# Mutating a nanobody against ORF41

The target is ORF41, or possibly one domain of it: MEFPGADKVIVLDTAVGGGKMKHLALRKPMPGDLRGLKLLDVIQMDAGAVANLVPRIALNGFTAQHFYQLEPADLLEVMTEVATFFTKEQLPTQ

The starting binder is a 114-residue nanobody: DVQLQESGGGLVQAGGSLRLSCAASGSVWDFSTMGWWRQAPGKEREFVARIYRLGITYLADSVKGRFTISIDSAENTLALQMNRLKPEDTAVYYCFARSSEEYWGQGTQVTVSS

Predicted complex (target, then binder):
């Protein structure tokens, strides 16, 4: 499965969209993708903000409806991958 | 190609502790998520614990309060600390990691005797 131009590809445990959507392919967001959104809400993993941002940067037709079908383990993966476009990943304490 | 290798399994008395480690051939920071699944004889593989970027974790209800998942960046390993072990924790424990591809270890046996 190839997604040219994607900066992140997420493989879901549980496909959404009636079983047809197993991947989320994301390009790097640009300032225009944040129109009407608060960047802090995205960084803090607000579900509504992330659900609105994801379709704007998805390369494979992933929609807000697909987002709202995510199981908890997949939701956490999507939220943390999106937030880390905007914030440096923090290293765990040794 | 990523390779994962589990270690730290063994035989332990009920109420005891074990620490599992999973060494990765690539950087642990290259994955969107890492975690542990387990499989007891005659049962389906079941989720145990998962860690994501920003240090967020998610554990199965059956192990909450007893198991802790972490990344040791100095050792480039994923760890599972297992406390207050019960006989029902007996299983082969598998490390996994995911990016655009999914990778699994070969498994390590944990046996908890009463």
């Amino acid at each position: 499965m190839e997604f040219p131009g994607a900066d992140k590809v997420i493989v879901l445990d549980t496909a959404v969209g009636g079983g047809k959507m197993k991947h989320l392919a994301l390009r790097k967001p640009m300032p225009g993708d944040l129109r009407g959104l608060k960047l802090l809400d995205v960084i803090q993993m607000d579900a509504g903000a992330v659900a609105n941002l994801v379709p704007r940067i998805a390369l494979n037709g992933f929609t807000a409806q697909h987002f709202y079908q995510l199981e908890p383990a997949d939701l956490l993966e999507v939220m943390t991958e999106v937030a880390t476009f905007f914030t440096k990943e923090q290293l765990p304490t040794q | 190609d990523v390779q994962l290798q589990e270690s730290g399994g063994g035989l332990v008395q009920a109420g005891g502790s074990l620490r599992l480690s999973c060494a990765a051939s690539g950087s642990v920071w290259d994955f969107s998520t890492m975690g542990w699944w387990r499989q007891a004889p005659g049962k389906e593989r079941e989720f145990v614990a998962r860690i994501y970027r920003l240090g967020i974790t998610y554990l199965a209800d059956s192990v909450k309060g007893r198991f802790t998942i972490s990344i040791d960046s100095a050792e480039n390993t994923l760890a599972l600390q297992m406390n207050r072990l019960k006989p029902e924790d007996t299983a082969v424990y598998y490390c996994f990691a995911r990016s655009s591809e999914e990778y699994w270890g070969q498994g390590t046996q944990v046996t908890v005797s009463s």

Residues are numbered sequentially along each chain, not by an antibody scheme. The target site combines a helical stretch from P72 to T84, a strand from K8 to V11, and nearby loop residues. Its D13, E77 and E81 supply negative charge, while its M45, P72, A73 and L76 offer nonpolar surface.

The nanobody meets the acidic residues with R50 and R53 in CDR2 and R98 in CDR3. Its Y52, L54, I56 and Y58, all in CDR2, lie along the helical face, and W29, S32 and T33 add contacts from CDR1. All structures and binding changes described here are computed predictions, with no measurement to confirm them.

## Variant 1: W29->F + L54->N + S99->Y

Predicted binding is greatly reduced from the starting design. Originally, binder W29 rests on target E89, L91 and P92, binder L54 meets target T84, and S99 in CDR3 only grazes the target strand. A smaller ring, a polar amide in place of leucine, or new bulk beside the strand could each be responsible, but the variant has no reliable bound structure to distinguish them.

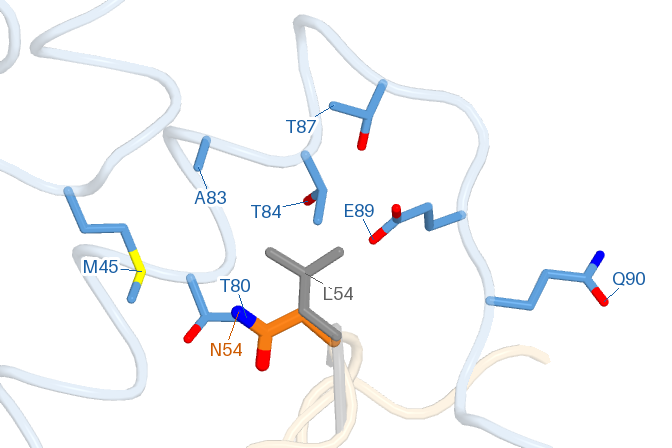
Binder L54->N near target T80, T84 and T87, with the old side chain gray, the new one orange and target residues blue. Throughout, dashed lines are the polar contacts of just the one model drawn; a bond that most other predictions lack is treated as absent in the text.

## Variant 2: R50->K + Y52->K + R53->H

By the model, this variant is far less likely to bind than the start. Binder R50 normally forms salt bridges with target D13 and E77, and binder R53 with target E81 and E89. Lysine keeps arginine's charge but loses its branched hydrogen-bonding tip, while histidine is mostly neutral. The ring of binder Y52 also leaves the helical face, so no single loss can be blamed.

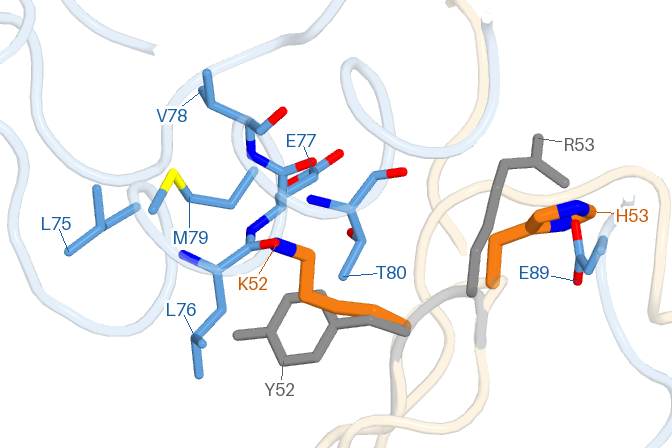
Binder R53->H and Y52->K, overlaid on the earlier pose, near target L76, E77, T80 and E89.

## Variant 3: W29->H + S32->A + Y58->I

These mutations sharply reduce predicted binding. Alanine cannot make the side-chain hydrogen bond that a serine at binder position 32 offers target E77. The other changes shrink the ring beside target L91 and P92 and remove the one covering target P72, A73 and L76. Where the new side chains settle is uncertain.

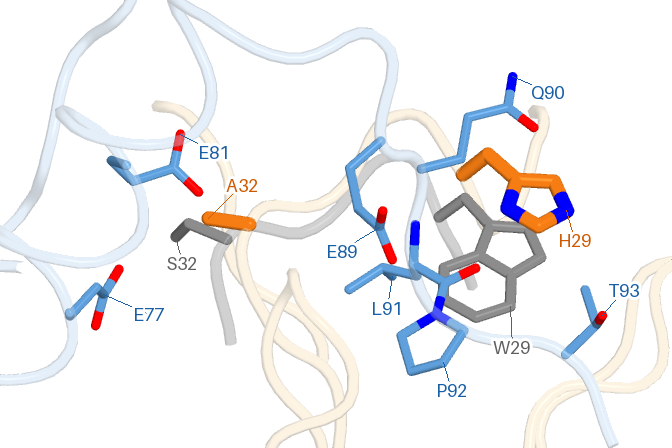
Binder W29->H and S32->A with target E77, E81, L91 and P92.

## Variant 4: W29->P + R53->E + R98->Y

Binding is much less likely, by the model. In the starting design, binder R98 pairs with target D13 and E77 and hydrogen-bonds to the backbone of target V11. Tyrosine removes its charge, while glutamate at binder position 53 would face the like charges of target E81 and E89. Poor charge matching is a plausible cause, although proline may also reshape CDR1.

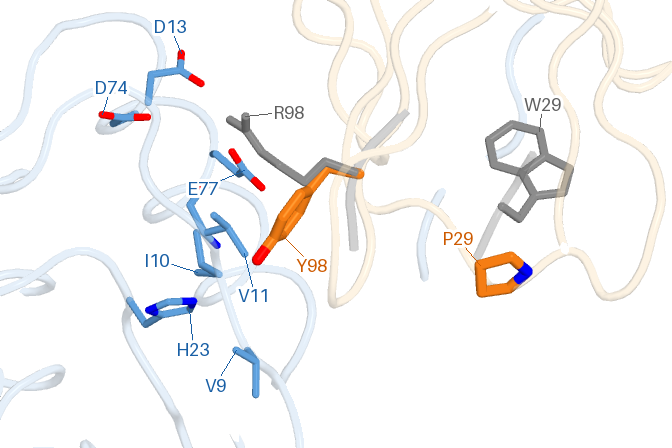
Binder R98->Y and W29->P, overlaid on the earlier pose, with target V11, D13 and E77.

## Variant 5: Y52->V + R53->H + R98->H

Predicted binding falls far below that of the start. Binder Y52 lies across target A73, L76, E77 and T80 and hydrogen-bonds to the backbone of A73. Valine has neither its reach nor its hydroxyl. The histidines are also unlikely to sustain the arginines' salt bridges, so packing and charge pairing may suffer together.

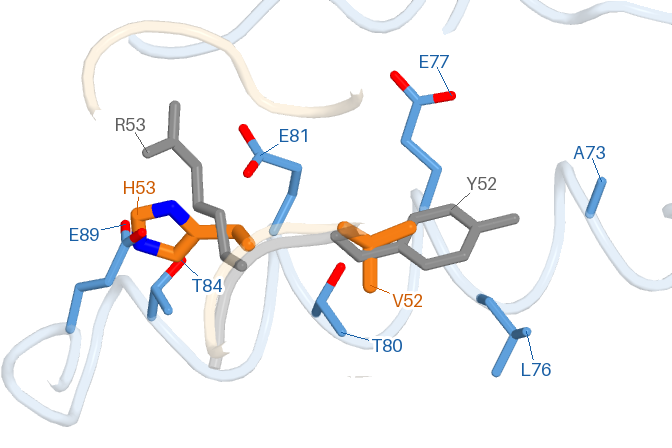
Binder R53->H and Y52->V, set on the earlier pose, beside target A73, L76, E77 and E81.

## Variant 6: L54->I + Y58->F + S100->F

This combination strongly reduces predicted binding. Isoleucine changes the branching of the side chain against target T84, and binder F58 keeps a ring for target P72, A73 and L76 while dropping the hydroxyl. Binder F100 adds considerable bulk to CDR3. Crowding there is possible, but without a dependable pose the contacts do not explain the result.

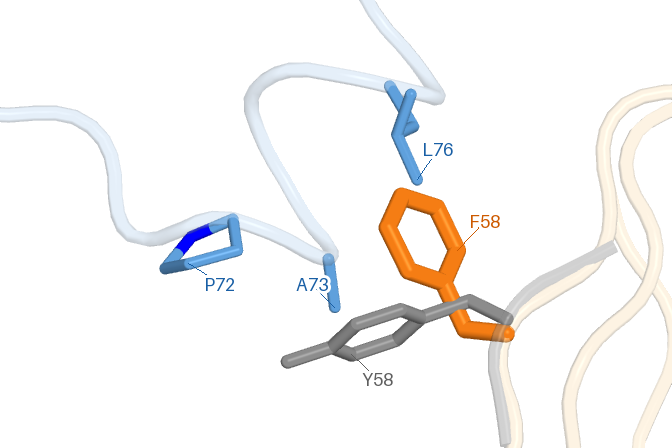
Binder Y58->F, set on the earlier pose, beside target P72, A73 and L76.

## Variant 7: R50->L

This mutation alone makes binding far less likely, by the model. Leucine cannot replace the salt bridges from binder R50 to target D13 and E77. Covering carboxylates without supplying a polar partner is costly, which probably explains the importance of this arginine.

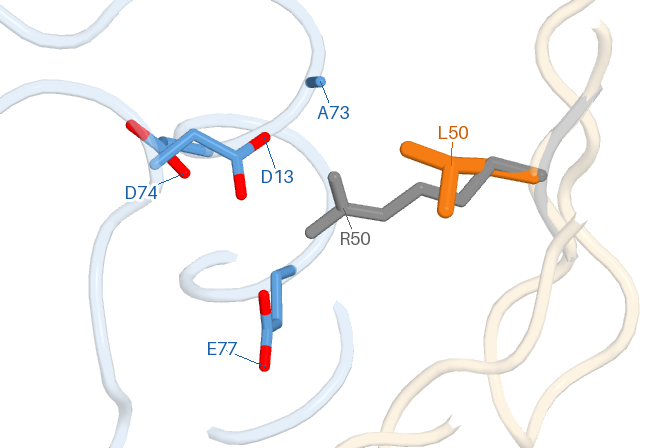
Binder R50->L, overlaid on the earlier pose, near target D13, D74 and E77.

## Variant 8: Y58->G

Predicted binding is greatly reduced. Glycine removes the whole side chain that covers target P72, A73 and L76, and it makes the binder's backbone more flexible. Either effect could explain why no convincing complex emerges.

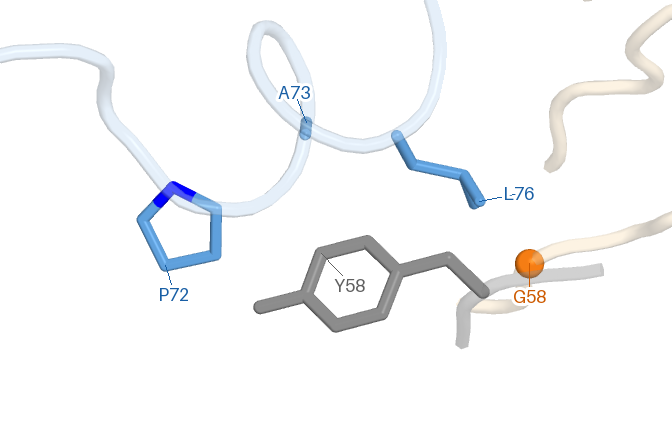
Binder Y58->G beside target P72, A73 and L76.

## Variant 9: Y58->H

Histidine also brings a large reduction in predicted binding, so the start remains the best design so far. Its ring is smaller and more polar than tyrosine's, and probably a poorer partner for target P72, A73 and L76. Together with the glycine result, this suggests that the patch needs broad nonpolar coverage.

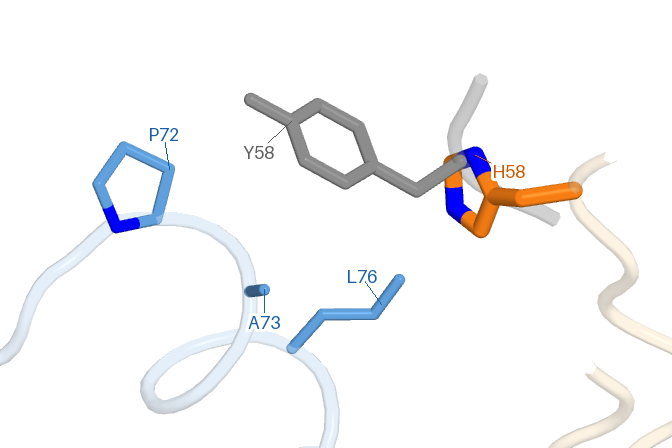
Binder Y58->H beside target P72, A73 and L76.

## Variant 10: S32->Y

Predicted binding is improved, and this variant becomes the best design so far. Binder S32 touches target E77 and E81 and hydrogen-bonds to E77. Tyrosine gives up that bond but stays against both glutamates, while reaching target K8 and I10 and hydrogen-bonding to the backbone of target V9.

The gain probably comes from spanning the helix and the strand: the ring supplies packing surface and carries a hydroxyl much farther out than serine can. Binder Y32 is carried forward.

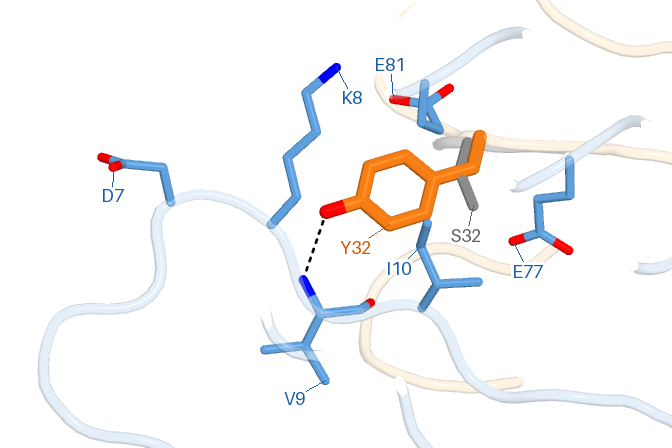
Binder S32->Y among target K8, V9, I10, E77 and E81.

## Variant 11: Y32->M + R53->K + R98->V

Against the Y32 design, predicted binding is sharply reduced. Methionine lacks the ring and hydroxyl that tyrosine presents to the target strand. Valine cannot replace binder R98, which in that design pairs with target D13, D74 and E77. Lysine preserves the charge at binder position 53 but alters its geometry, so all three mutations remain suspects.

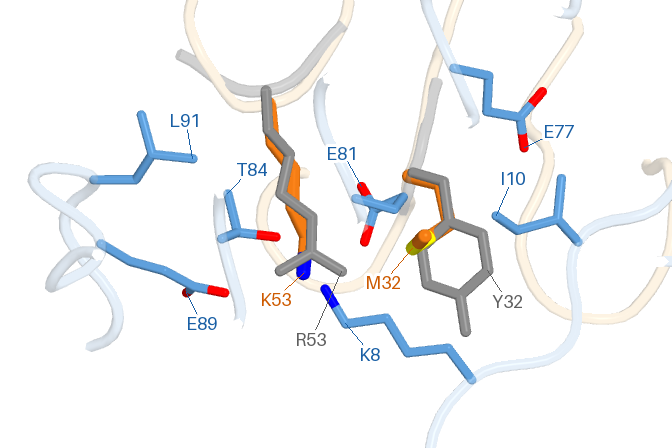
Binder Y32->M and R53->K, placed on the earlier pose, near target K8, I10, E81 and E89.

## Variant 12: I56->A + Y58->W + R98->N

The model makes this variant much less likely to bind. Binder I56 fits against target M45, L76 and T80, where alanine would probably leave a gap. Tryptophan may be too large for binder position 58, and asparagine removes a positive charge beside target D13. These effects cannot be separated here.

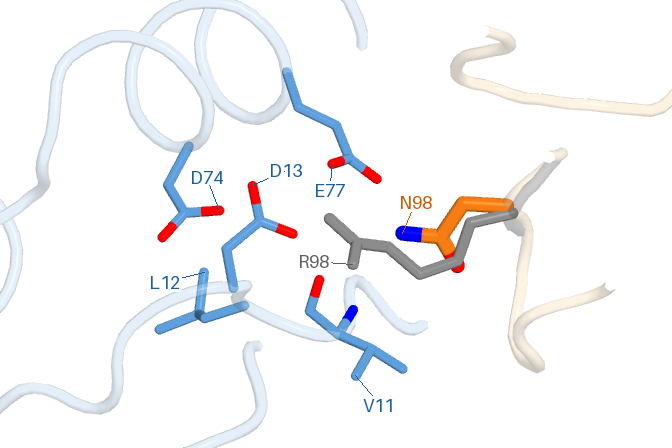
Binder R98->N, placed on the earlier pose, near target V11, D13, D74 and E77.

## Variant 13: Y52->F + Y58->G + S99->L

A large reduction in predicted binding leaves the Y32 design in place. Glycine at binder position 58, already damaging alone in variant 8, may be sufficient explanation. Binder F52 also lacks a hydroxyl to offer the backbone of target A73, and binder L99 adds bulk near target V9 and V11, but their own costs are unknown.

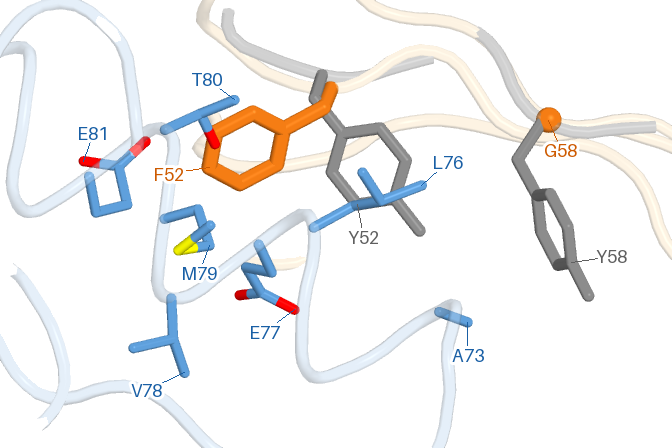
Binder Y52->F and Y58->G, overlaid on the earlier pose, with target A73, L76, E77 and T80.

## Variant 14: W29->S + T33->S + R98->K

Together these mutations improve predicted binding, and all three join Y32 in the best design so far. Binder S29 gives up tryptophan's packing against target L91 and P92 and makes no lasting contact. Binder S33 hydrogen-bonds to target E77, which threonine merely rests against. Binder K98 keeps the packing and backbone hydrogen bond at target V11 and the salt bridge to target D13, but loses the bridges to target D74 and E77.

Elsewhere, binder Y32 and S100 gain packing against target V9. A closer fit to the strand and the new hydrogen bond may outweigh the losses, though no one mutation can be given the credit.

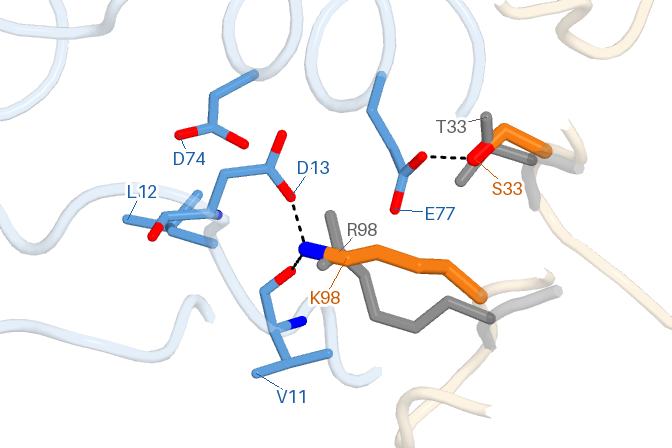
Binder R98->K and T33->S with target V11, D13, D74 and E77.

## Variant 15: Y52->V + K98->R + S99->Y

Relative to variant 14, predicted binding is greatly reduced. Arginine at binder position 98 engages target V11 and D13 in earlier designs, so its return seems the least likely cause. Losing binder Y52 from the helical face or crowding the strand with binder Y99 is more plausible. Each appears in an earlier unfavorable combination, but neither is tested alone.

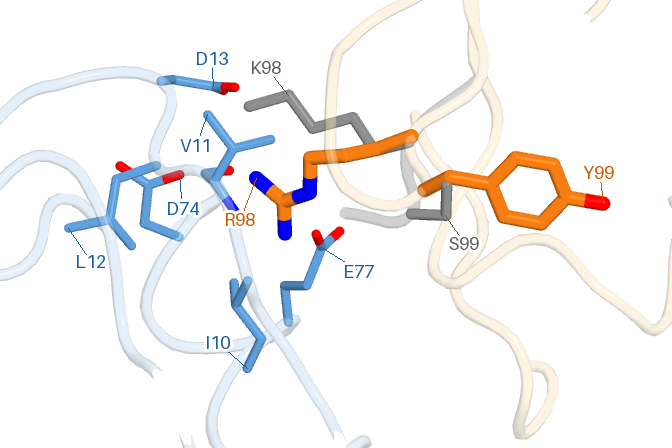
Binder K98->R and S99->Y, set on the earlier pose, near target I10, V11, D13 and E77.

## Variant 16: L54->F

By the model, this variant is far less likely to bind than variant 14. Leucine sits against target T84, whereas phenylalanine only brushes target T87 and Q90. Binder I56 also loses its contact with target T80, suggesting that the ring displaces CDR2 from the helix. Binder R53 is no longer close to the like charge of target K8, but any relief appears too small to compensate.

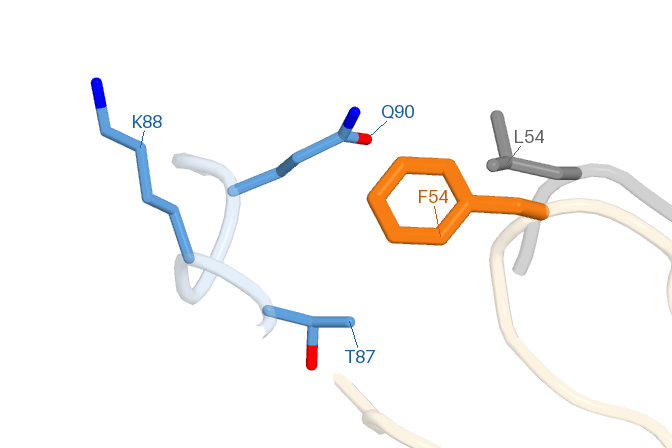
Binder L54->F near target T87, K88 and Q90, with the old binder laid onto the new pose.

## Variant 17: R50->Y

Predicted binding drops steeply, and the mutation is not kept. Tyrosine can donate a hydrogen bond but cannot reproduce the salt bridges from binder R50 to target D13 and E77. As with leucine in variant 7, the missing positive charge is the likely cause.

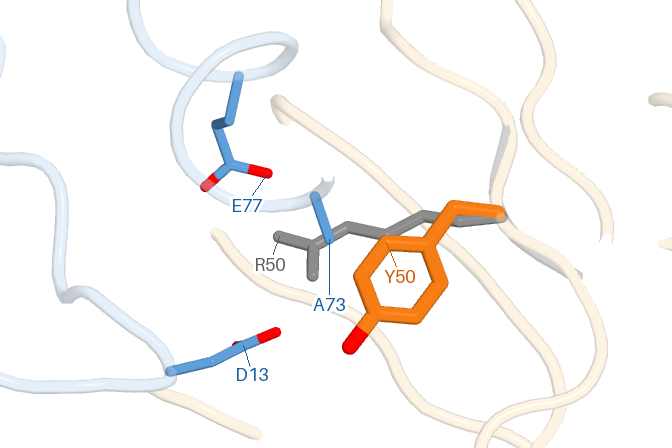
Binder R50->Y, overlaid on the earlier pose, near target D13, A73 and E77.

## The final design

Variant 14 is the best overall, with improved predicted binding over the start and a confidently modelled interface. It carries W29->S + S32->Y + T33->S + R98->K.

Its sequence is: DVQLQESGGGLVQAGGSLRLSCAASGSVSDFYSMGWWRQAPGKEREFVARIYRLGITYLADSVKGRFTISIDSAENTLALQMNRLKPEDTAVYYCFAKSSEEYWGQGTQVTVSS

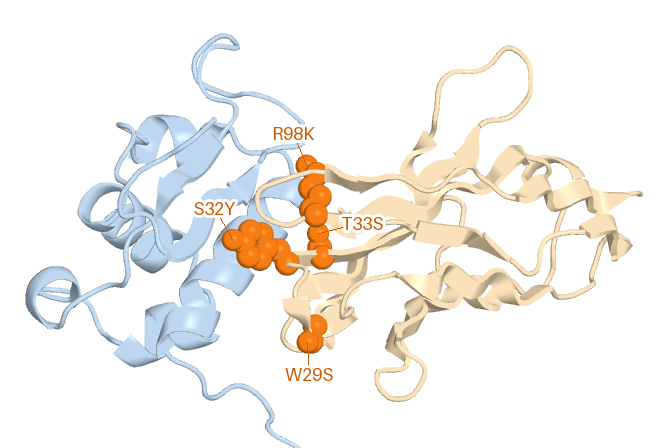
The final complex, with the target pale blue, the binder pale orange and the side chains that differ from the start as orange spheres.

## What ORF41 wants from a binder

The predictions favor positive side chains facing the target's acidic residues. The clearest case is binder R50, which pairs with target D13 and E77 and tolerates neither leucine nor tyrosine. Binder R53 serves target E81, and lysine or arginine at binder position 98 serves target D13 and the V11 backbone, although these positions change only in combinations.

Along the helical face, the favored design keeps binder Y52 and Y58 for broad packing, with aliphatic L54 and I56 beside them. Tyrosine at binder position 32 links that face to the target strand and is the only predicted gain traced to a single mutation. Binder S33 can hydrogen-bond to target E77, and in the company of S33 and K98, binder position 29 needs no large ring.

The predictions argue against removing the charge at binder position 50, placing glycine or histidine at 58, or enlarging 54 to phenylalanine. They also disfavor every tested combination that alters CDR2, so that loop is best preserved while the fit around it is adjusted.